Side-chain edits in a nanobody against serine O-acetyltransferase

A tryptophan near the C-terminal end is the most distinctive residue of this site on serine O-acetyltransferase from Prevotellaceae. Its indole ring has a broad nonpolar face and an NH that can donate a hydrogen bond, and around it lie loops, a strand and a short stretch of helix.

The target sequence: MDKKSMCFNWLRLKSKHSRIYRKFFALYSMILGCDIKYYTQIGDNFEIFHGARGTVINPNTIIGNNVSVRQNTTIGAKGFHDSKKCPCIEDNVTIGPNVCIIGDITIGHDSIIGAGAVVVKDVPACSVVAGNPAKVIKMLNPETWGGKISIKAFSRFAA

The starting binder, a nanobody (VHH): QLQLVESGGGLVQAGGSLRLSCTASGSTLAMGWFRQGPGKEREFVAYILVEDGSTYYADSVKGRFTISRDNAKNTLYLQMNSLKSEDTAVYYCAANPLRRRSSISVWGKGTRVTVSS

In silico complex, binder last:
């Protein structure tokens, strides 16, 4: 895990119990150029490649373990009147740059969201999606599709 | 919770055909078939995406097996043609449910297929 991700995660965890660290977190987020709140529900080992510069995540989003996100990505609600209907990102999802993930949808575990994808529908587990609107273009690791998340199989496609 | 009920297994001679069925009690994103032969690990057979009907097959069954789904009945089928003795296994239906924060797929109890020579 790179230094930016470690610092971001450490400040985020400290901010849950300290208003001084909330100010440091807000400053660090501004320096990185991302809009991700300390109180967003995010699991372990969250990675922000390139400091998630230009990335915006609505705080009502739920993010699982071992999720990574890159620059210029938007994760949020559909429309102004449904601010609580935000995506659920399951474990081991890799999110590329310039992605939009919008609405009350679930991104299934061990999936890869290709660069530039506009995701407005649920994504099945172990899928690669791409395009606008995003569609499944490839299945990953079919042996694990019906079972628990496999970190080893997933890491082969994260680059 | 989501329940899967398989049927259609049995004894069939090599070269024969058999159709498996799996009925789901609720909504799914994708459904598929896995099998476990004697002394072997569970292996992927085929799956279908609910949204657009796209299908995916293991190389060992391409051209012989066809997966399909009846949306109205929420029922998954596996048409198995040109059966070989190596196709002998317990066949499991599996589904990726439409469920928030769930990383666990749902499995049926399995149906046995025996291919005799």
């Amino acid at each position: 895990m790179d230094k930016k991700s470690m610092c971001f995660n450490w400040l985020r965890l400290k901010s849950k119990h300290s208003r001084i660290y909330r100010k440091f977190f807000a400053l660090y987020s501004m320096i990185l150029g991302c809009d991700i709140k300390y109180y967003t529900q995010i699991g372990d080992n969250f990675e922000i490649f390139h400091g998630a510069r230009g990335t915006v995540i609505n705080p009502n989003t739920i993010i699982g373990n071992n999720v990574s996100v890159r620059q210029n990505t938007t994760i949020g609600a559909k429309g102004f009147h449904d601010s609580k209907k935000c995506p659920c990102i399951e474990d081991n999802v890799t999110i590329g740059p310039n992605v939009c993930i919008i609405g009350d949808i679930t991104i299934g575990h061990d999936s890869i969201i290709g660069a530039g994808a506009v995701v407005v529908k649920d994504v099945p587990a172990c899928s690669v999606v791409a395009g606008n609107p995003a569609k499944v273009i490839k299945m990953l690791n079919p042996e694990t599709w019906g079972g628990k998340i496999s970190i080893k199989a997933f890491s082969r496609f994260a680059a | 919770q989501l329940q899967l009920v398989e049927s259609g297994g049995g004894l069939v001679q090599a070269g024969g055909s058999l159709r498996l069925s799996c009925t789901a009690s609720g909504s799914t994103l994708a459904m598929g078939w896995f099998r476990q032969g004697p002394g072997k690990e569970r292996e992927f057979v085929a799956y279908i995406l609910v949204e657009d009907g796209s299908t995916y097959y293991a190389d060992s069954v391409k051209g012989r097996f066809t997966i399909s789904r009846d949306n109205a009945k929420n029922t998954l089928y596996l048409q198995m043609n040109s059966l070989k003795s190596e196709d002998t296994a317990v066949y499991y239906c599996a589904a990726n449910p439409l469920r928030r924060r769930s990383s666990i797929s749902v499995w049926g109890k399995g149906t046995r297929v025996t291919v005799s020579s």

All structures here are computed, and every effect on binding is a judgment drawn from how a model rates the interface, with nothing measured. Each step makes one or more edits to the current lead, the best design so far, and is compared with it. Residues are numbered sequentially along each chain, with no antibody scheme, and CDR1, CDR2 and CDR3 are the binder's variable loops.

Step 1. A30V adds two methyl groups to an alanine in CDR1. The starting design cannot be placed reliably on the target, so A30 has no assignable partners. Predicted binding is weaker. The variant's placement is just as uncertain, leaving no contacts to explain the result, and the starting design remains the current lead.

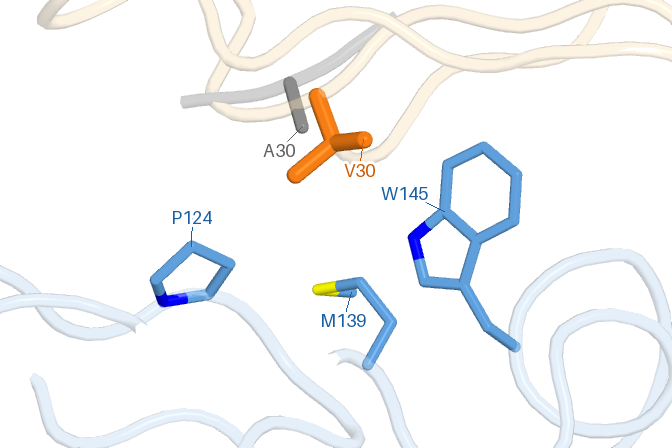
A30V is shown with the old side chain in gray, the new one in orange, and target residues P124, M139 and W145 in blue. The close-ups each come from a single predicted structure, whose polar contacts are dashed; the text follows the consensus of the predictions, so the two can differ.

Step 2. A30I puts a larger branched residue at the same position, while Y47W enlarges an aromatic ring at the edge of CDR2. Neither old residue has known contacts. The pair reduces predicted binding. No dependable binding mode emerges, and the effects of the two edits cannot be separated.

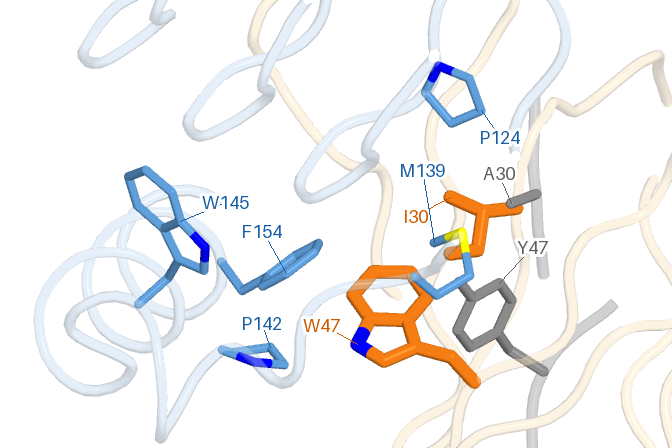
Y47W and A30I are shown with target residues P124, M139, P142, W145 and F154.

Step 3. N96K replaces a short, neutral amide early in CDR3 with a long, positively charged side chain. Predicted binding comes out weaker. Lysine may be too long or its charge unwelcome, but the modelled complex is too uncertain to say.

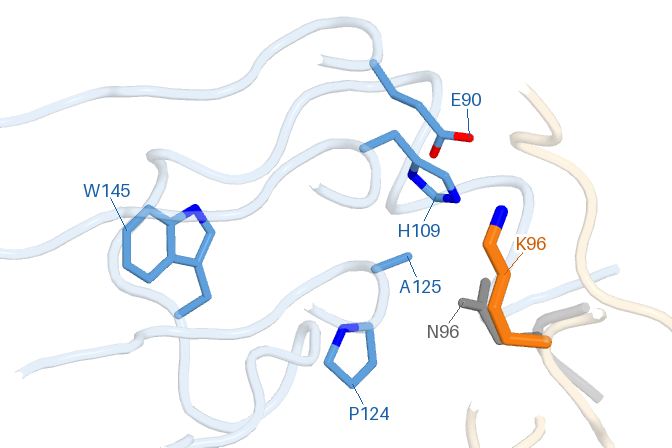
N96K is shown with target residues E90, H109, P124, A125 and W145.

Step 4. Y47F removes the tyrosine hydroxyl, and N96L exchanges the amide for a hydrocarbon of similar size. Together they reduce predicted binding. Both edits take away hydrogen-bonding groups, though with the binder's position unresolved, no particular lost bond can be blamed.

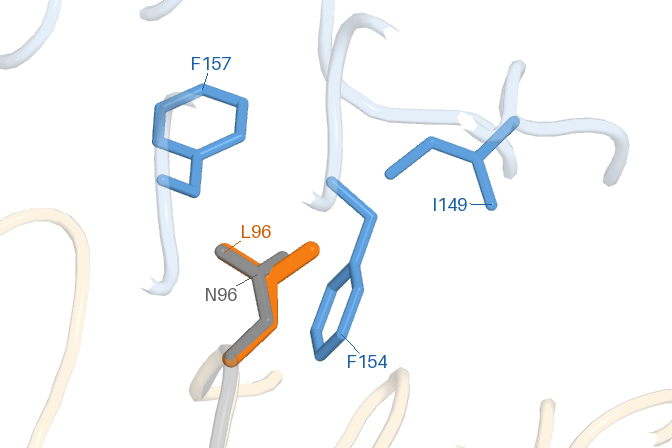
N96L is shown with the old binder laid onto the new pose, alongside target residues I149, F154 and F157.

Step 5. S105G removes a small polar side chain late in CDR3. The result is weaker predicted binding. Glycine allows more backbone motion, which could be costly at this point in the loop, but there is no reliable structure to check that against.

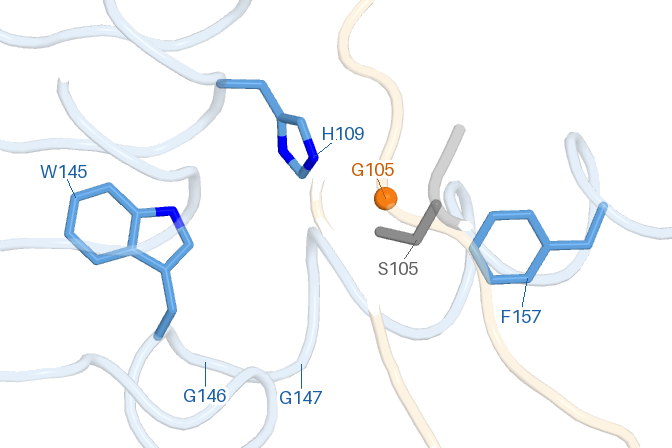
S105G is shown with target residues H109, W145, G146, G147 and F157.

Step 6. S103N trades a CDR3 hydroxyl for a longer amide. Predicted binding is reduced. Both side chains can make hydrogen bonds, and the still uncertain docking does not reveal why serine is preferred.

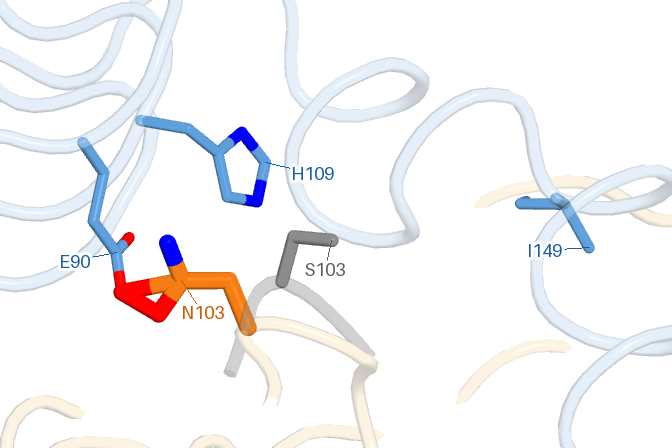
S103N is shown with target residues E90, H109 and I149.

Step 7. R101K keeps a positive charge in CDR3 while replacing the guanidinium with an amine, and S105Y adds an aromatic ring further along the loop. This variant has weaker predicted binding. It settles into no clear orientation, and either edit could be responsible.

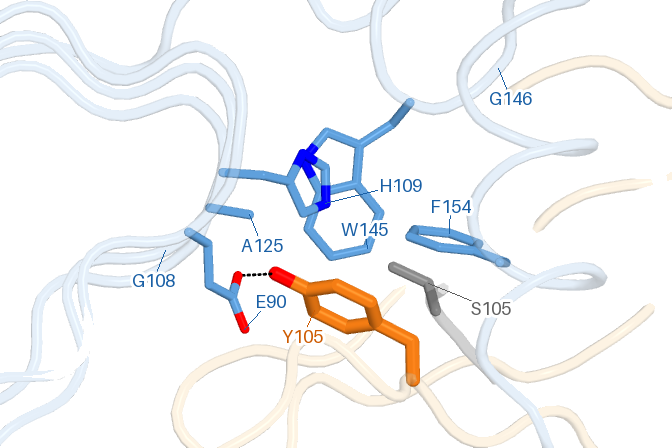
S105Y is shown with target residues E90, G108, H109, A125, W145, G146 and F154.

Step 8. S103R replaces the serine with a long cationic side chain, in a loop that already holds three arginines. Predicted binding is weaker than for the current lead. Extra bulk or crowded charge may be the cause, although no trustworthy contacts support either idea.

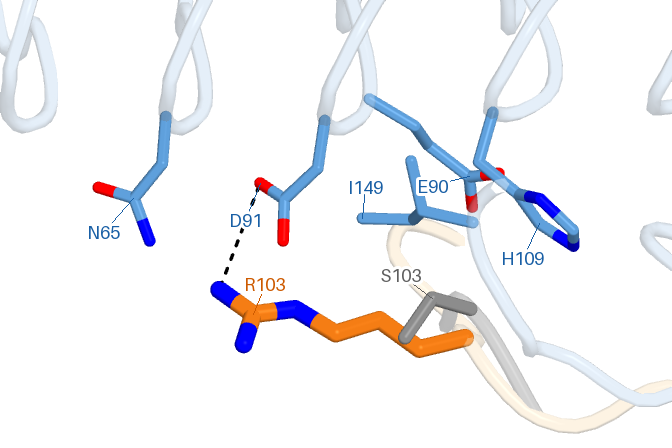
S103R is shown with target residues N65, E90, D91, H109 and I149.

Step 9. M31Y, at the end of CDR1, is combined with S103R. Predicted binding is reduced, and the starting design is still the current lead. Position 31 usually points into a nanobody's core, where tyrosine might fit poorly, but S103R is unfavorable even alone and the interface remains undefined.

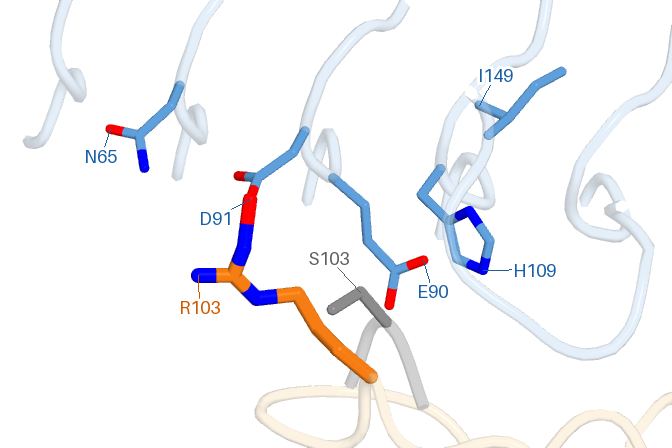
The S103R edit of this pair is shown with target residues N65, E90, D91, H109 and I149.

Step 10. A30V in CDR1 is combined with P97G, which swaps a rigid CDR3 proline for a flexible glycine. Neither old residue has assignable contacts. Predicted binding is much stronger, and both edits pass into the current lead. The binder now has a well-defined position, with V30 nestled against the target's P124, M139 and W145, a nonpolar patch suited to valine. G97 makes no consistent contact with the target. Since A30V alone is unfavorable in step 1, glycine probably lets CDR3 take a shape that proline prevents. P97G is not tested alone, so how much the valine adds is unknown.

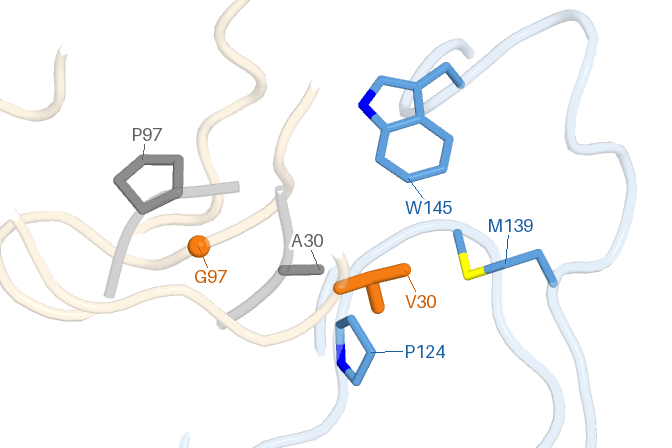
A30V and P97G are shown with target residues P124, M139 and W145.

Step 11. L29V shortens a CDR1 leucine that rests on the target's P124, and A95V enlarges an alanine at the base of CDR3 that only grazes the target's W145. Predicted binding is sharply reduced. Both valines keep those contacts, but the binder's N96 loses its hydrogen bond to W145 and its L98 leaves the target's T106. Branching close to the backbone may displace the loops, though either edit could be the cause. An edit can preserve its own contacts and still disturb its neighbors.

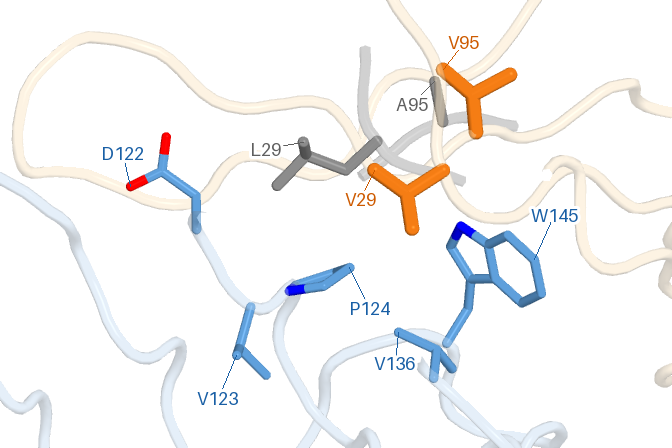
L29V and A95V are shown with target residues D122, V123, P124, V136 and W145.

Step 12. Y47V puts a small aliphatic residue in place of a tyrosine that lies against the target's M139, P142 and W145 and hydrogen-bonds to the M139 backbone. Predicted binding becomes much weaker. V47 reaches only W145, and the binder's N96 loses both its hydrogen bond and its packing with that tryptophan. A new contact between the binder's Y56 and M139 does not compensate. Valine seems too short to span this patch, and its side chain cannot form a hydrogen bond.

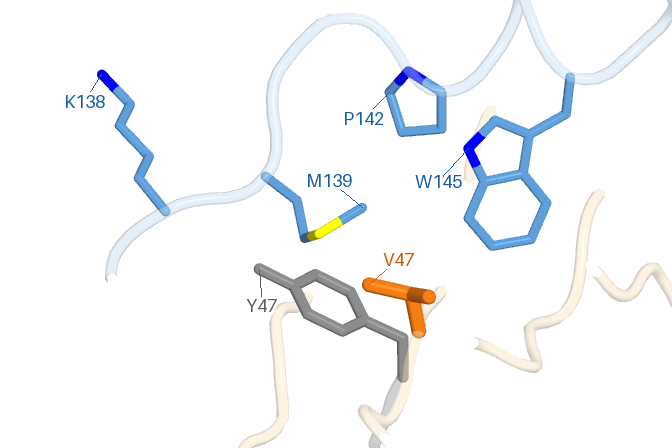
Y47V is shown with target residues K138, M139, P142 and W145.

Step 13. Y47F keeps the ring and removes only the hydroxyl that bonds to the backbone of the target's M139. Predicted binding is reduced. F47 still touches M139 but no longer P142 or W145. Elsewhere, the binder's F44 loses contact with the target's E143, while its N96 and W107 lose, respectively, a hydrogen bond and packing with W145. Binder residues E51 and S105 gain contacts with target residues K121 and W145, without making up the difference. The hydroxyl probably holds the ring, and the interface around it, in register.

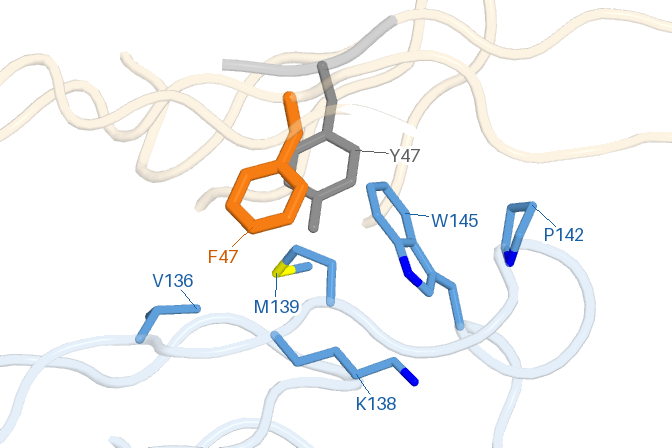
Y47F is shown with target residues V136, K138, M139, P142 and W145.

Step 14. L29Q puts a polar residue in place of the leucine on the target's P124, and N96G removes a side chain that both touches and hydrogen-bonds to the target's W145. Predicted binding is far weaker. The binder can no longer be placed with confidence. Losing a nonpolar contact and a directional bond together could explain this, but their shares are unknown. The design from step 10 remains the current lead.

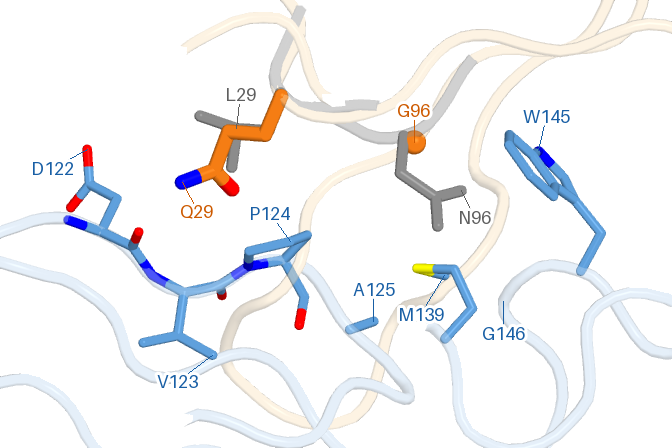
N96G and L29Q are shown with the variant laid onto the earlier design's pose, alongside target residues including D122, P124, M139 and W145.

Step 15. L49I moves the branch point of a CDR2 side chain that sits against the target's V136, and S102R lengthens a CDR3 residue in glancing contact with the target's E90. Predicted binding is improved, and the current lead takes both edits. I49 still meets V136, and R102 only brushes E90, so these contacts do not explain the gain. Isoleucine may suit the local backbone, or arginine may feel some attraction to the glutamate, but neither edit can be credited alone.

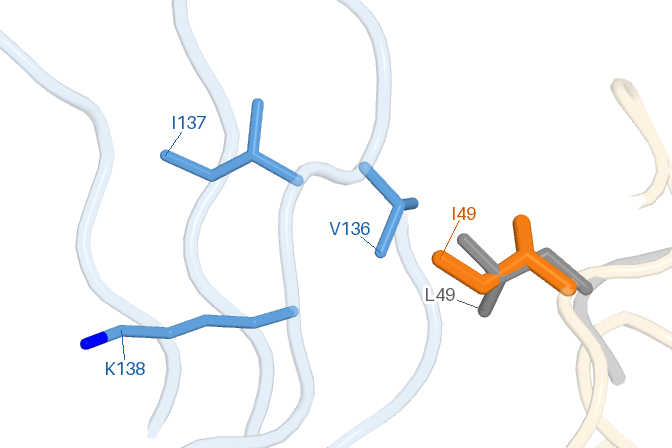
L49I is shown with target residues V136, I137 and K138.

Step 16. S103N is now made on a design whose serine hydrogen-bonds to the target's E90 through both backbone and side chain. Predicted binding is greatly reduced. N103 keeps the backbone bond, touches the target's H109 and A125, and bonds to the A125 backbone, but the side-chain bond to E90 is gone. The short hydroxyl appears to be worth more than these added contacts, a reading consistent with steps 6, 8 and 9.

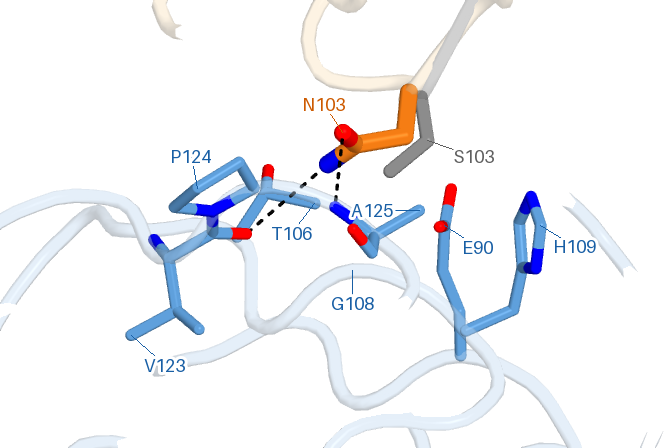
S103N is shown with target residues including E90, T106, H109 and A125.

Step 17. L98V shortens a CDR3 leucine that lies against the target's T106 and D122. Predicted binding is stronger, and the edit joins the current lead. V98 keeps both partners, and the binder's L29 now reaches D122 as well. The smaller side chain may let CDR1 and CDR3 settle closer to the target.

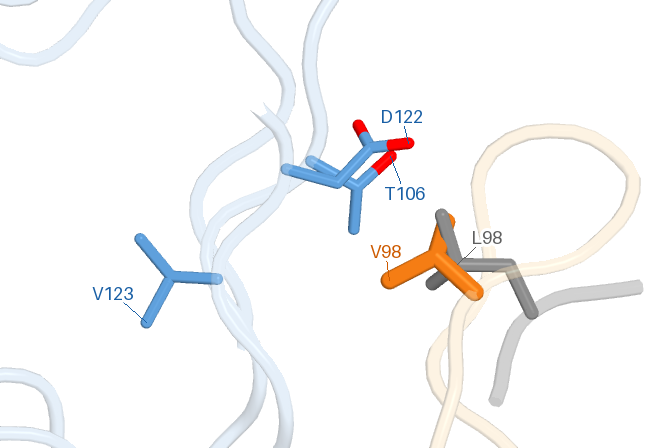
L98V is shown with target residues T106, D122 and V123.

The design from step 17 is the best of the series. It carries A30V, L49I, P97G, L98V and S102R, its interface is modelled with confidence, and its predicted binding is much stronger than that of the starting design.

Its sequence: QLQLVESGGGLVQAGGSLRLSCTASGSTLVMGWFRQGPGKEREFVAYIIVEDGSTYYADSVKGRFTISRDNAKNTLYLQMNSLKSEDTAVYYCAANGVRRRRSISVWGKGTRVTVSS

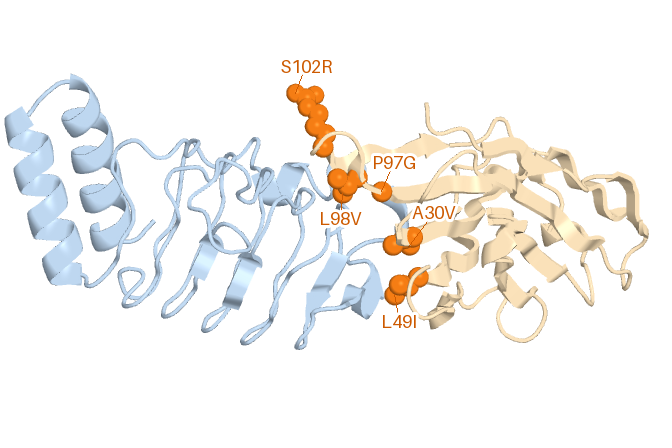
The whole final complex is shown with the target in pale blue, the binder in pale orange, and the side chains that differ from the start as orange spheres.

The predictions favor a binder that surrounds the target's W145. Binder residues V30, F34, Y47, A94 and W107 supply small nonpolar and aromatic surfaces, and N96 adds a hydrogen bond. Position 47 is best served by tyrosine, whose ring covers the target's M139 and P142 while its hydroxyl bonds to the backbone. Aliphatic side chains fill out the site, with the binder's L29 on the target's D122 and P124, its I49 on V136 and I137, and its compact V98 on T106 and D122. Alongside V30, glycine is favored over proline at position 97, probably for the loop shape it permits.

Among the polar contacts, the predictions favor serine at binder position 103, facing the target's E90. The model also shows salt bridges from the binder's E51 and R101 to the target's K121 and D104, a hydrogen bond from its Y56 to the I137 backbone, and its F44 against P142 and E143, although no step isolates these. The changes to avoid, by these predictions, are removing the hydroxyl or ring of Y47, replacing the amide of N96, lengthening S103, and pairing a shorter residue at 29 with a bulkier one at 95.